Biochemist: How does a small helical binder grip a surface where greasy side chains, exposed backbone and acidic loops lie side by side? That is the problem posed by this DUF551 domain-containing protein from Clostridia.

The target sequence: MIEIIDTKQEKAIKRLESINWIPIEERLPDPDKHILVSFFNFSLPMIGRYTVDDDDGGTFRVGDEDESFVEHDLYVNAWMPLPKPYKED

The starting 80-residue minibinder: MSEEEMIERIRYLLTRARELGEEFREVEGGSEEAKKALDLIELNLRSALKTGIFLEQTIQIFEIWLDMLEEELEEIKARS

Predicted structure:
Amino acid sequence: MIEIIDTKQEKAIKRLESINWIPIEERLPDPDKHILVSFFNFSLPMIGRYTVDDDDGGTFRVGDEDESFVEHDLYVNAWMPLPKPYKED
Amino acid sequence: MSEEEMIERIRYLLTRARELGEEFREVEGGSEEAKKALDLIELNLRSALKTGIFLEQTIQIFEIWLDMLEEELEEIKARS
């Protein structure tokens, strides 16, 4: 988590409390849905999906690509559903 | 947002990502993390155009990421 400390810390802290990252050790996402993923070794979350391989294993992949984050030396530690779009109906 | 509007916005963001990536590679002190982020954003945007799978929330997220990376680049340029 990147922390920016200024006079707005209290607002930022309350907003962070509403973020619900799910560690991959706790629960894996439903396959083939676009999700936001967090990494052990990269500070910027990215769009990905989880896929289930034939051997009951799984892979986090970049967006709509077959490319995995591991192929880019990125190791996912958590995920969350995509936030709703900013605009309301 | 219409599919046509999403395609146009994705193409605009793809152009931004490519241009920012070129600028990050040219400046002294450009972050390797930033360059990698831009490469991944580009990959995602090209993939969306190729597959035709357009999600408004992913477009909005990438716009925020590109805004943040552009601010970082401007800070680097101001120091040099």

Structural biologist: All the structures and binding changes here are computed, not measured. Each design is compared with the parent sequence, the best one so far.

Biochemist: Binder alanine 37, in helix 2, rests against target Phe42. Is alanine 37 to arginine predicted to mature affinity?

Structural biologist: No, predicted affinity erodes sharply, and no reliable complex emerges. Arginine probably overfills a tight space.

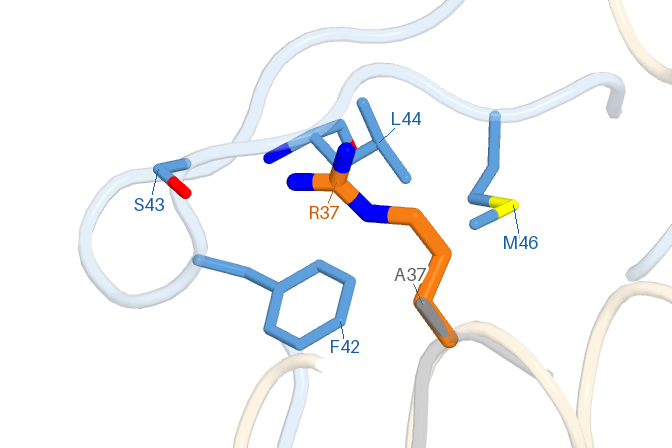
Alanine 37 to arginine overlaid near target Phe42, with the old side chain gray, the new orange and target residues blue. Only one of the repeated predictions is pictured each time, with dashes for its possible hydrogen bonds; only those that persist from model to model count as bonds in the text.

Biochemist: Next come threonine 51 to aspartate, glutamine 60 to arginine and isoleucine 61 to glycine. Respectively, they graze target Asp64, meet Pro85 and Tyr86, and cover Ile47 and Pro83. Should this design bind worse?

Structural biologist: Yes, far worse by prediction, with no trustworthy placement. Charge repulsion and lost hydrophobic bulk are plausible, but inseparable here.

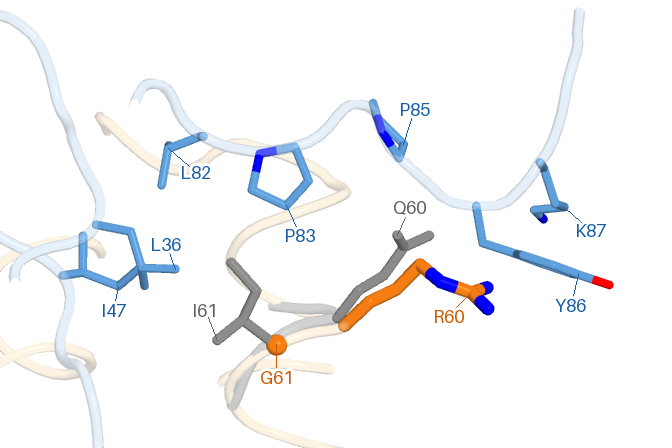
Isoleucine 61 to glycine and glutamine 60 to arginine overlaid near target Ile47, Pro83 and Tyr86.

Biochemist: Binder Trp65, in helix 3, touches target Leu44 and Pro45, hydrogen-bonding to the latter's backbone. Say whether tryptophan 65 to glutamine raises predicted binding.

Structural biologist: It does, and this becomes the parent sequence. Glutamine keeps that bond and the Leu44 contact, while binder Asn44 gains a bond to target Ile47's backbone. Some contacts elsewhere lapse, but the smaller side chain may let the helices settle closer.

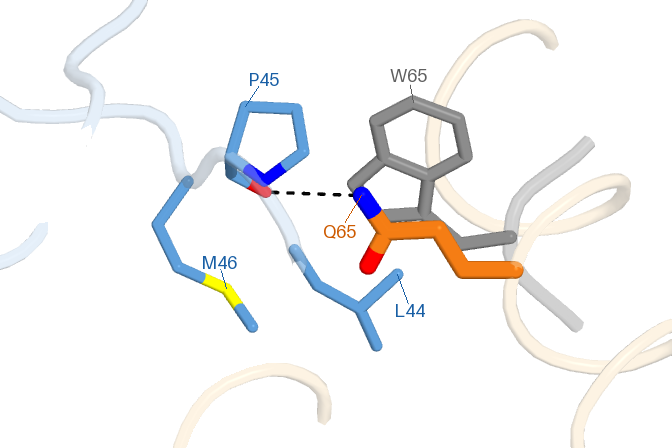
Tryptophan 65 to glutamine beside target Leu44 and Pro45.

Biochemist: Binder Lys50, late in helix 2, forms a salt bridge with target Glu65. Would lysine 50 to arginine bind better or worse?

Structural biologist: Neither; it is predicted to be about the same, so lysine stays. Arginine also engages target Asp64, but exposed charge pairs may add little in water.

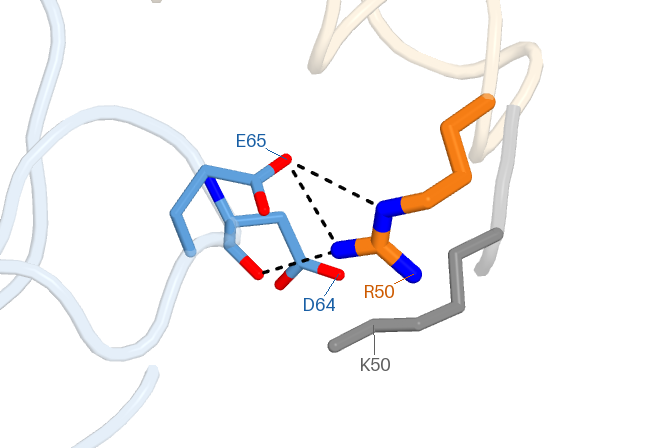
Lysine 50 to arginine beside target Asp64 and Glu65.

Biochemist: Binder Phe62 lies against target Met46 and Ile47. Does phenylalanine 62 to tyrosine bind less or more avidly?

Structural biologist: Less avidly, in the prediction. Tyrosine keeps only Ile47, and binder Asn44 loses its backbone bond. The hydroxyl probably fits this greasy patch poorly.

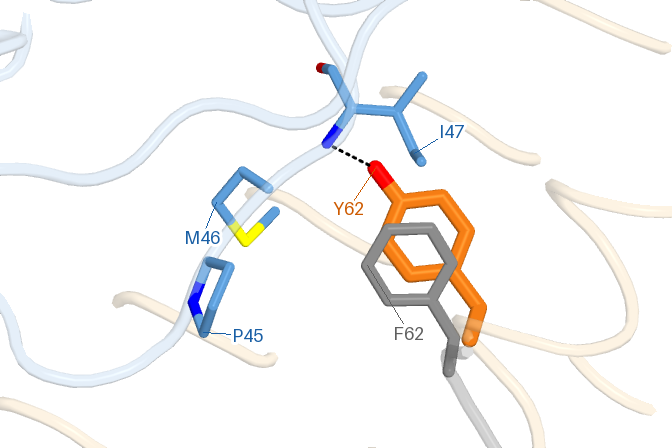
Phenylalanine 62 to tyrosine beside target Met46 and Ile47.

Biochemist: Consider arginine 9 to methionine, leucine 40 to methionine and leucine 43 to isoleucine. Binder Arg9 makes no lasting contact, Leu40 touches target Phe42, Met46, Val62 and His72, and Leu43 touches Val62. Does affinity mature?

Structural biologist: No, modelled affinity falls steeply. Position 40 trades target Phe42 for Leu74, position 43 keeps Val62, and binder Asn44's backbone bond disappears. No single replacement can be blamed.

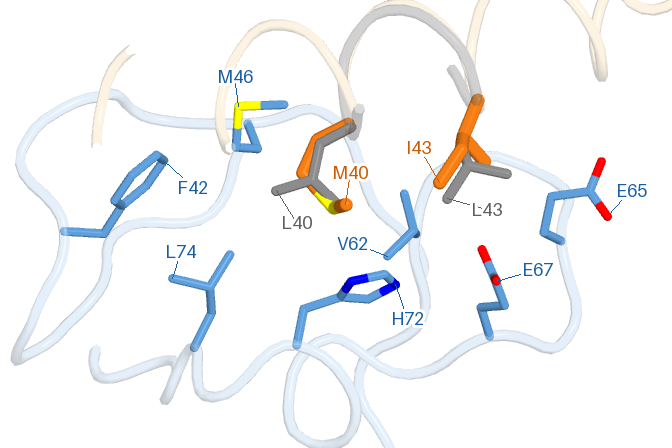
Leucine 40 to methionine and leucine 43 to isoleucine near target Phe42, Val62 and Leu74.

Biochemist: Binder Asn44 nestles against target Ile47 and bonds to its backbone. Should asparagine 44 to alanine bind worse than the parent sequence?

Structural biologist: Yes, much worse is predicted, and the docking is uncertain. A methyl group likely leaves that backbone without a well-placed polar partner.

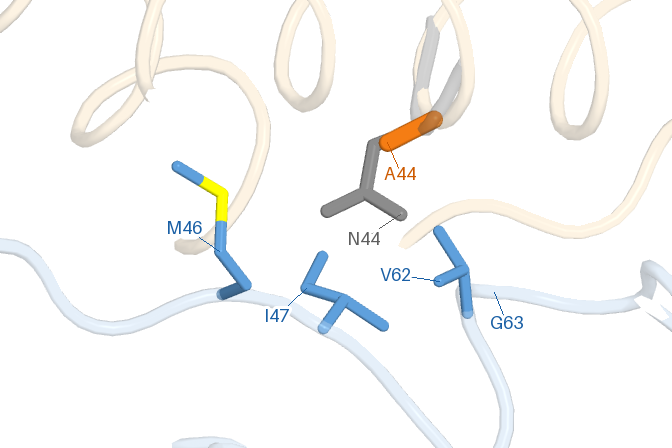
Asparagine 44 to alanine overlaid near target Ile47.

Biochemist: Binder Lys36 touches target Phe42 and Leu74 and bonds to His72's backbone. Say whether lysine 36 to leucine, with leucine 40 to methionine and asparagine 44 to alanine, raises binding.

Structural biologist: It doesn't; computed binding drops greatly, without a dependable complex. Losing the asparagine is that damaging alone, so we learn little about the others.

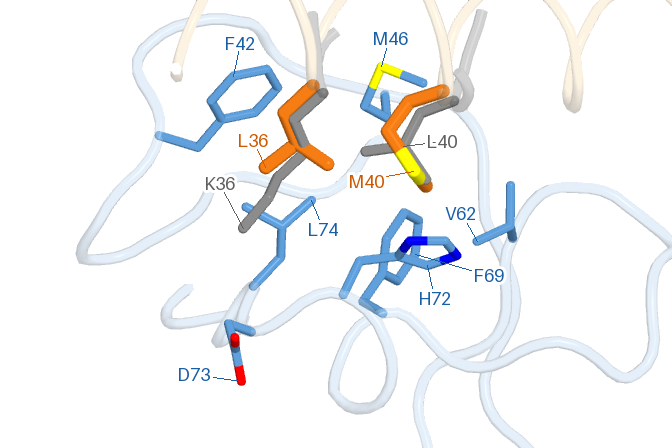
Leucine 40 to methionine and lysine 36 to leucine near target Phe42, His72 and Leu74.

Biochemist: Take leucine 43 to isoleucine, glutamine 57 to aspartate and glutamine 60 to methionine. The leucine meets target Val62, both glutamines meet Pro85, and binder Gln60 bonds to target Tyr86's backbone. Better or worse?

Structural biologist: Far worse, as modelled, with no convincing arrangement. Methionine cannot donate a side-chain hydrogen bond, and isoleucine suits helices less, though either explanation is conjecture.

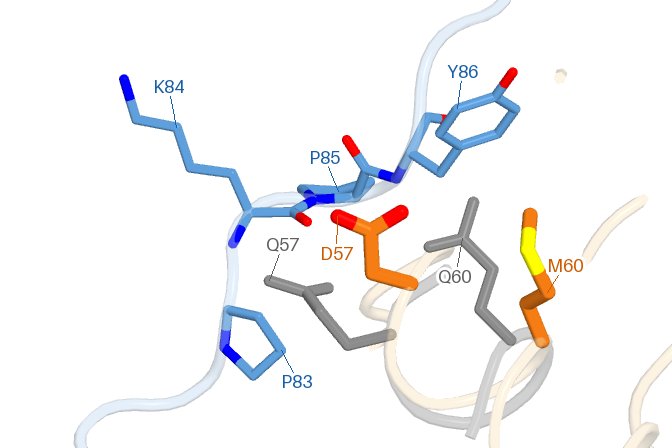
Glutamine 57 to aspartate and glutamine 60 to methionine overlaid near target Pro85 and Tyr86.

Biochemist: Back at the binder residue facing target Ile47, does asparagine 44 to glutamine bind less or more avidly?

Structural biologist: Less avidly, by prediction. The amide bonds to target Gly63's backbone instead, and neighbouring hydrophobic contacts slip. One extra methylene apparently overshoots.

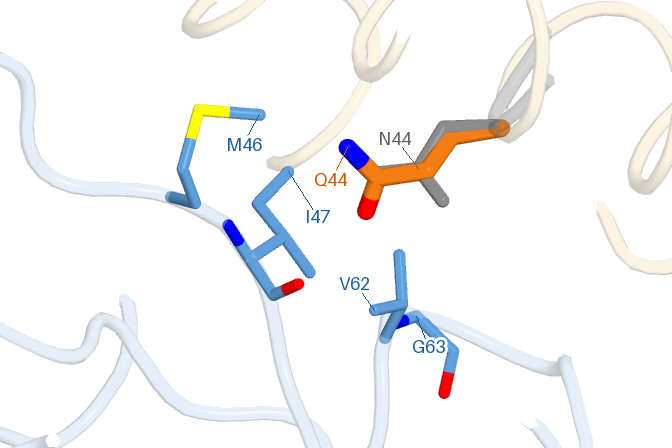
Asparagine 44 to glutamine near target Ile47, Val62 and Gly63.

Biochemist: Would alanine 37 to valine, against target Phe42, count as affinity-maturing?

Structural biologist: No, expected affinity erodes severely, and the binder finds no credible position. As with arginine, there seems to be little room beyond a methyl.

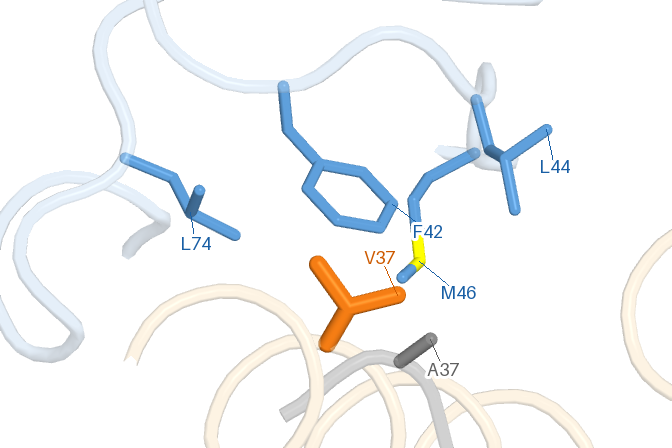
Alanine 37 to valine near target Phe42.

Biochemist: Lysine 50 to histidine alters the partner of target Glu65. Should it bind worse?

Structural biologist: Yes, far worse in the prediction, with the complex left unresolved. Shorter and mostly neutral, histidine probably cannot supply the salt bridge that lysine and arginine make.

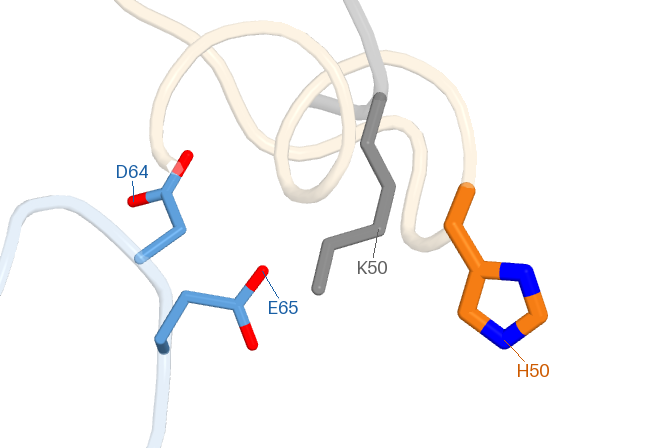
Lysine 50 to histidine near target Asp64 and Glu65.

Biochemist: Say whether asparagine 44 to glutamate, again opposite target Ile47, raises binding.

Structural biologist: It doesn't; it lowers predicted binding greatly. The backbone bond survives, but the binder shifts and its Phe54 leaves target His34 and Leu82. A bond alone evidently isn't enough; length and charge probably matter too.

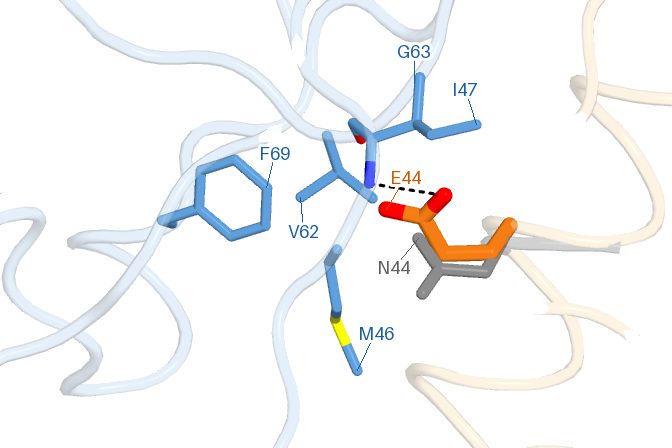
Asparagine 44 to glutamate near target Met46, Ile47 and Val62.

Biochemist: Now lysine 50 to arginine joins isoleucine 53 to histidine and phenylalanine 54 to valine. Besides the lysine's bridge to target Glu65, the binder's loop has Ile53 brushing target His34 and Phe54 against His34 and Leu82. Better or worse?

Structural biologist: Far better, as predicted, making this the parent sequence. Arginine keeps the bridge and bonds to target Asp64's backbone, histidine touches His34 and bonds to Asp64, and valine keeps both contacts. Binder Ser47 and Thr51 also gain bonds to target Glu65 and Asp64, respectively. Arginine alone changes little, so the loop replacements probably contribute, perhaps by completing this polar network.

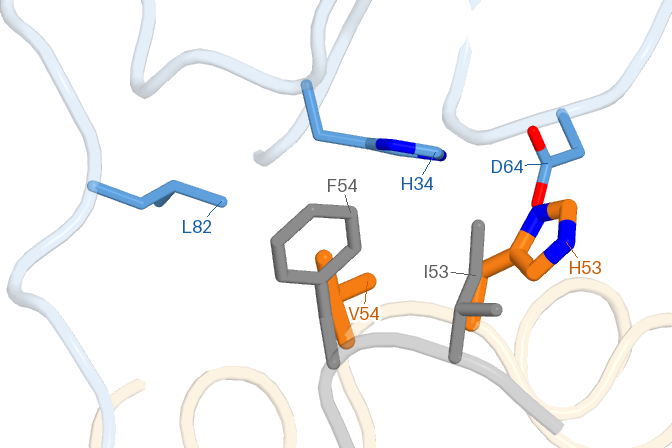
Phenylalanine 54 to valine and isoleucine 53 to histidine beside target His34, Asp64 and Leu82.

Biochemist: Binder Leu40 now touches target Phe42, Met46, His72 and Leu74. Does leucine 40 to methionine alone bind less or more avidly?

Structural biologist: About equally avidly in the model, so leucine stays. Methionine gives up target Phe42 but reaches Val62 and Phe69, seemingly an even hydrophobic trade.

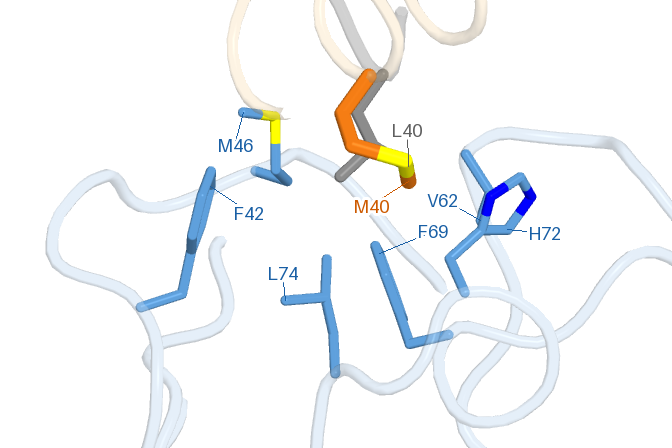
Leucine 40 to methionine among target Phe42, Met46, Val62 and Phe69.

Biochemist: Binder Glu56 leans on target Pro85. Does glutamate 56 to glutamine mature affinity?

Structural biologist: No, predicted affinity stays flat, and glutamate remains. Glutamine adds a bond to target Tyr86's backbone, perhaps too exposed to matter.

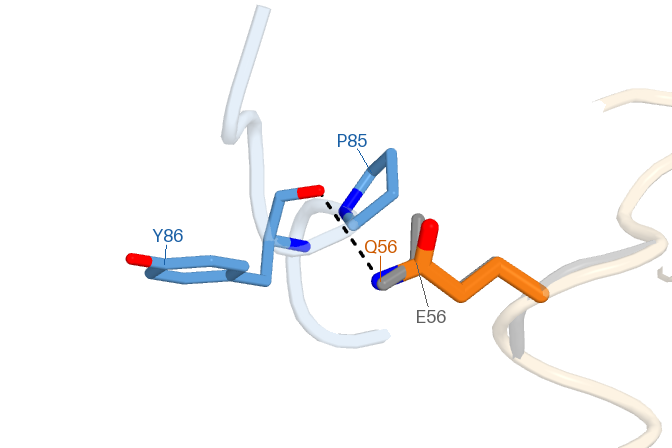
Glutamate 56 to glutamine beside target Pro85 and Tyr86.

Biochemist: Consider serine 47 to alanine, arginine 50 to tyrosine and leucine 69 to isoleucine. The first two engage target Glu65 and Asp64's backbone; the leucine skims target Leu44. Should this bind worse?

Structural biologist: Yes, far worse by prediction. Alanine touches both acids without hydrogen bonding, tyrosine holds no stable contact, and isoleucine still skims Leu44. Dismantling the polar network is the likely cause, though the replacements aren't separated.

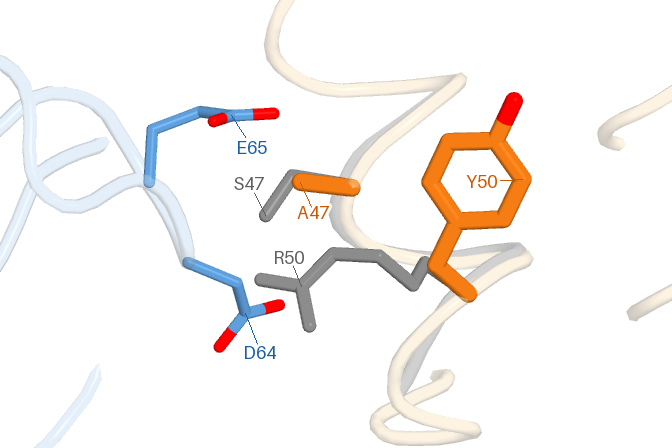
Serine 47 to alanine and arginine 50 to tyrosine near target Asp64 and Glu65.

Biochemist: Which design is best overall?

Structural biologist: The one carrying tryptophan 65 to glutamine, lysine 50 to arginine, isoleucine 53 to histidine and phenylalanine 54 to valine. It is predicted to bind far better than the start, with a confidently modelled interface.

Its sequence: MSEEEMIERIRYLLTRARELGEEFREVEGGSEEAKKALDLIELNLRSALRTGHVLEQTIQIFEIQLDMLEEELEEIKARS

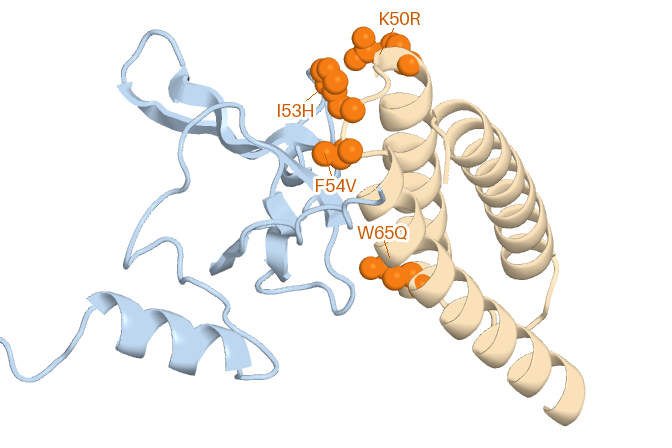
The final complex, target pale blue and binder pale orange, with changed side chains as orange spheres.

Biochemist: What does this target want from a binder?

Structural biologist: The predictions favor a close hydrophobic fit with precisely placed polar groups. Against target Phe42, Met46 and Ile47, that means binder Ala37, leucine or methionine at 40, and Phe62, with Ile61 alongside. The target's backbone favors short, neutral Asn44 at Ile47, and Gln65 over tryptophan at Pro45. Its acidic Asp64 and Glu65 favor a long cation at binder position 50, supported by Ser47, Thr51 and His53, with Val54 nearby. The predictions disfavor enlarging position 37, adding a hydroxyl at 62, shortening, lengthening or charging 44, and removing the positive charge at 50.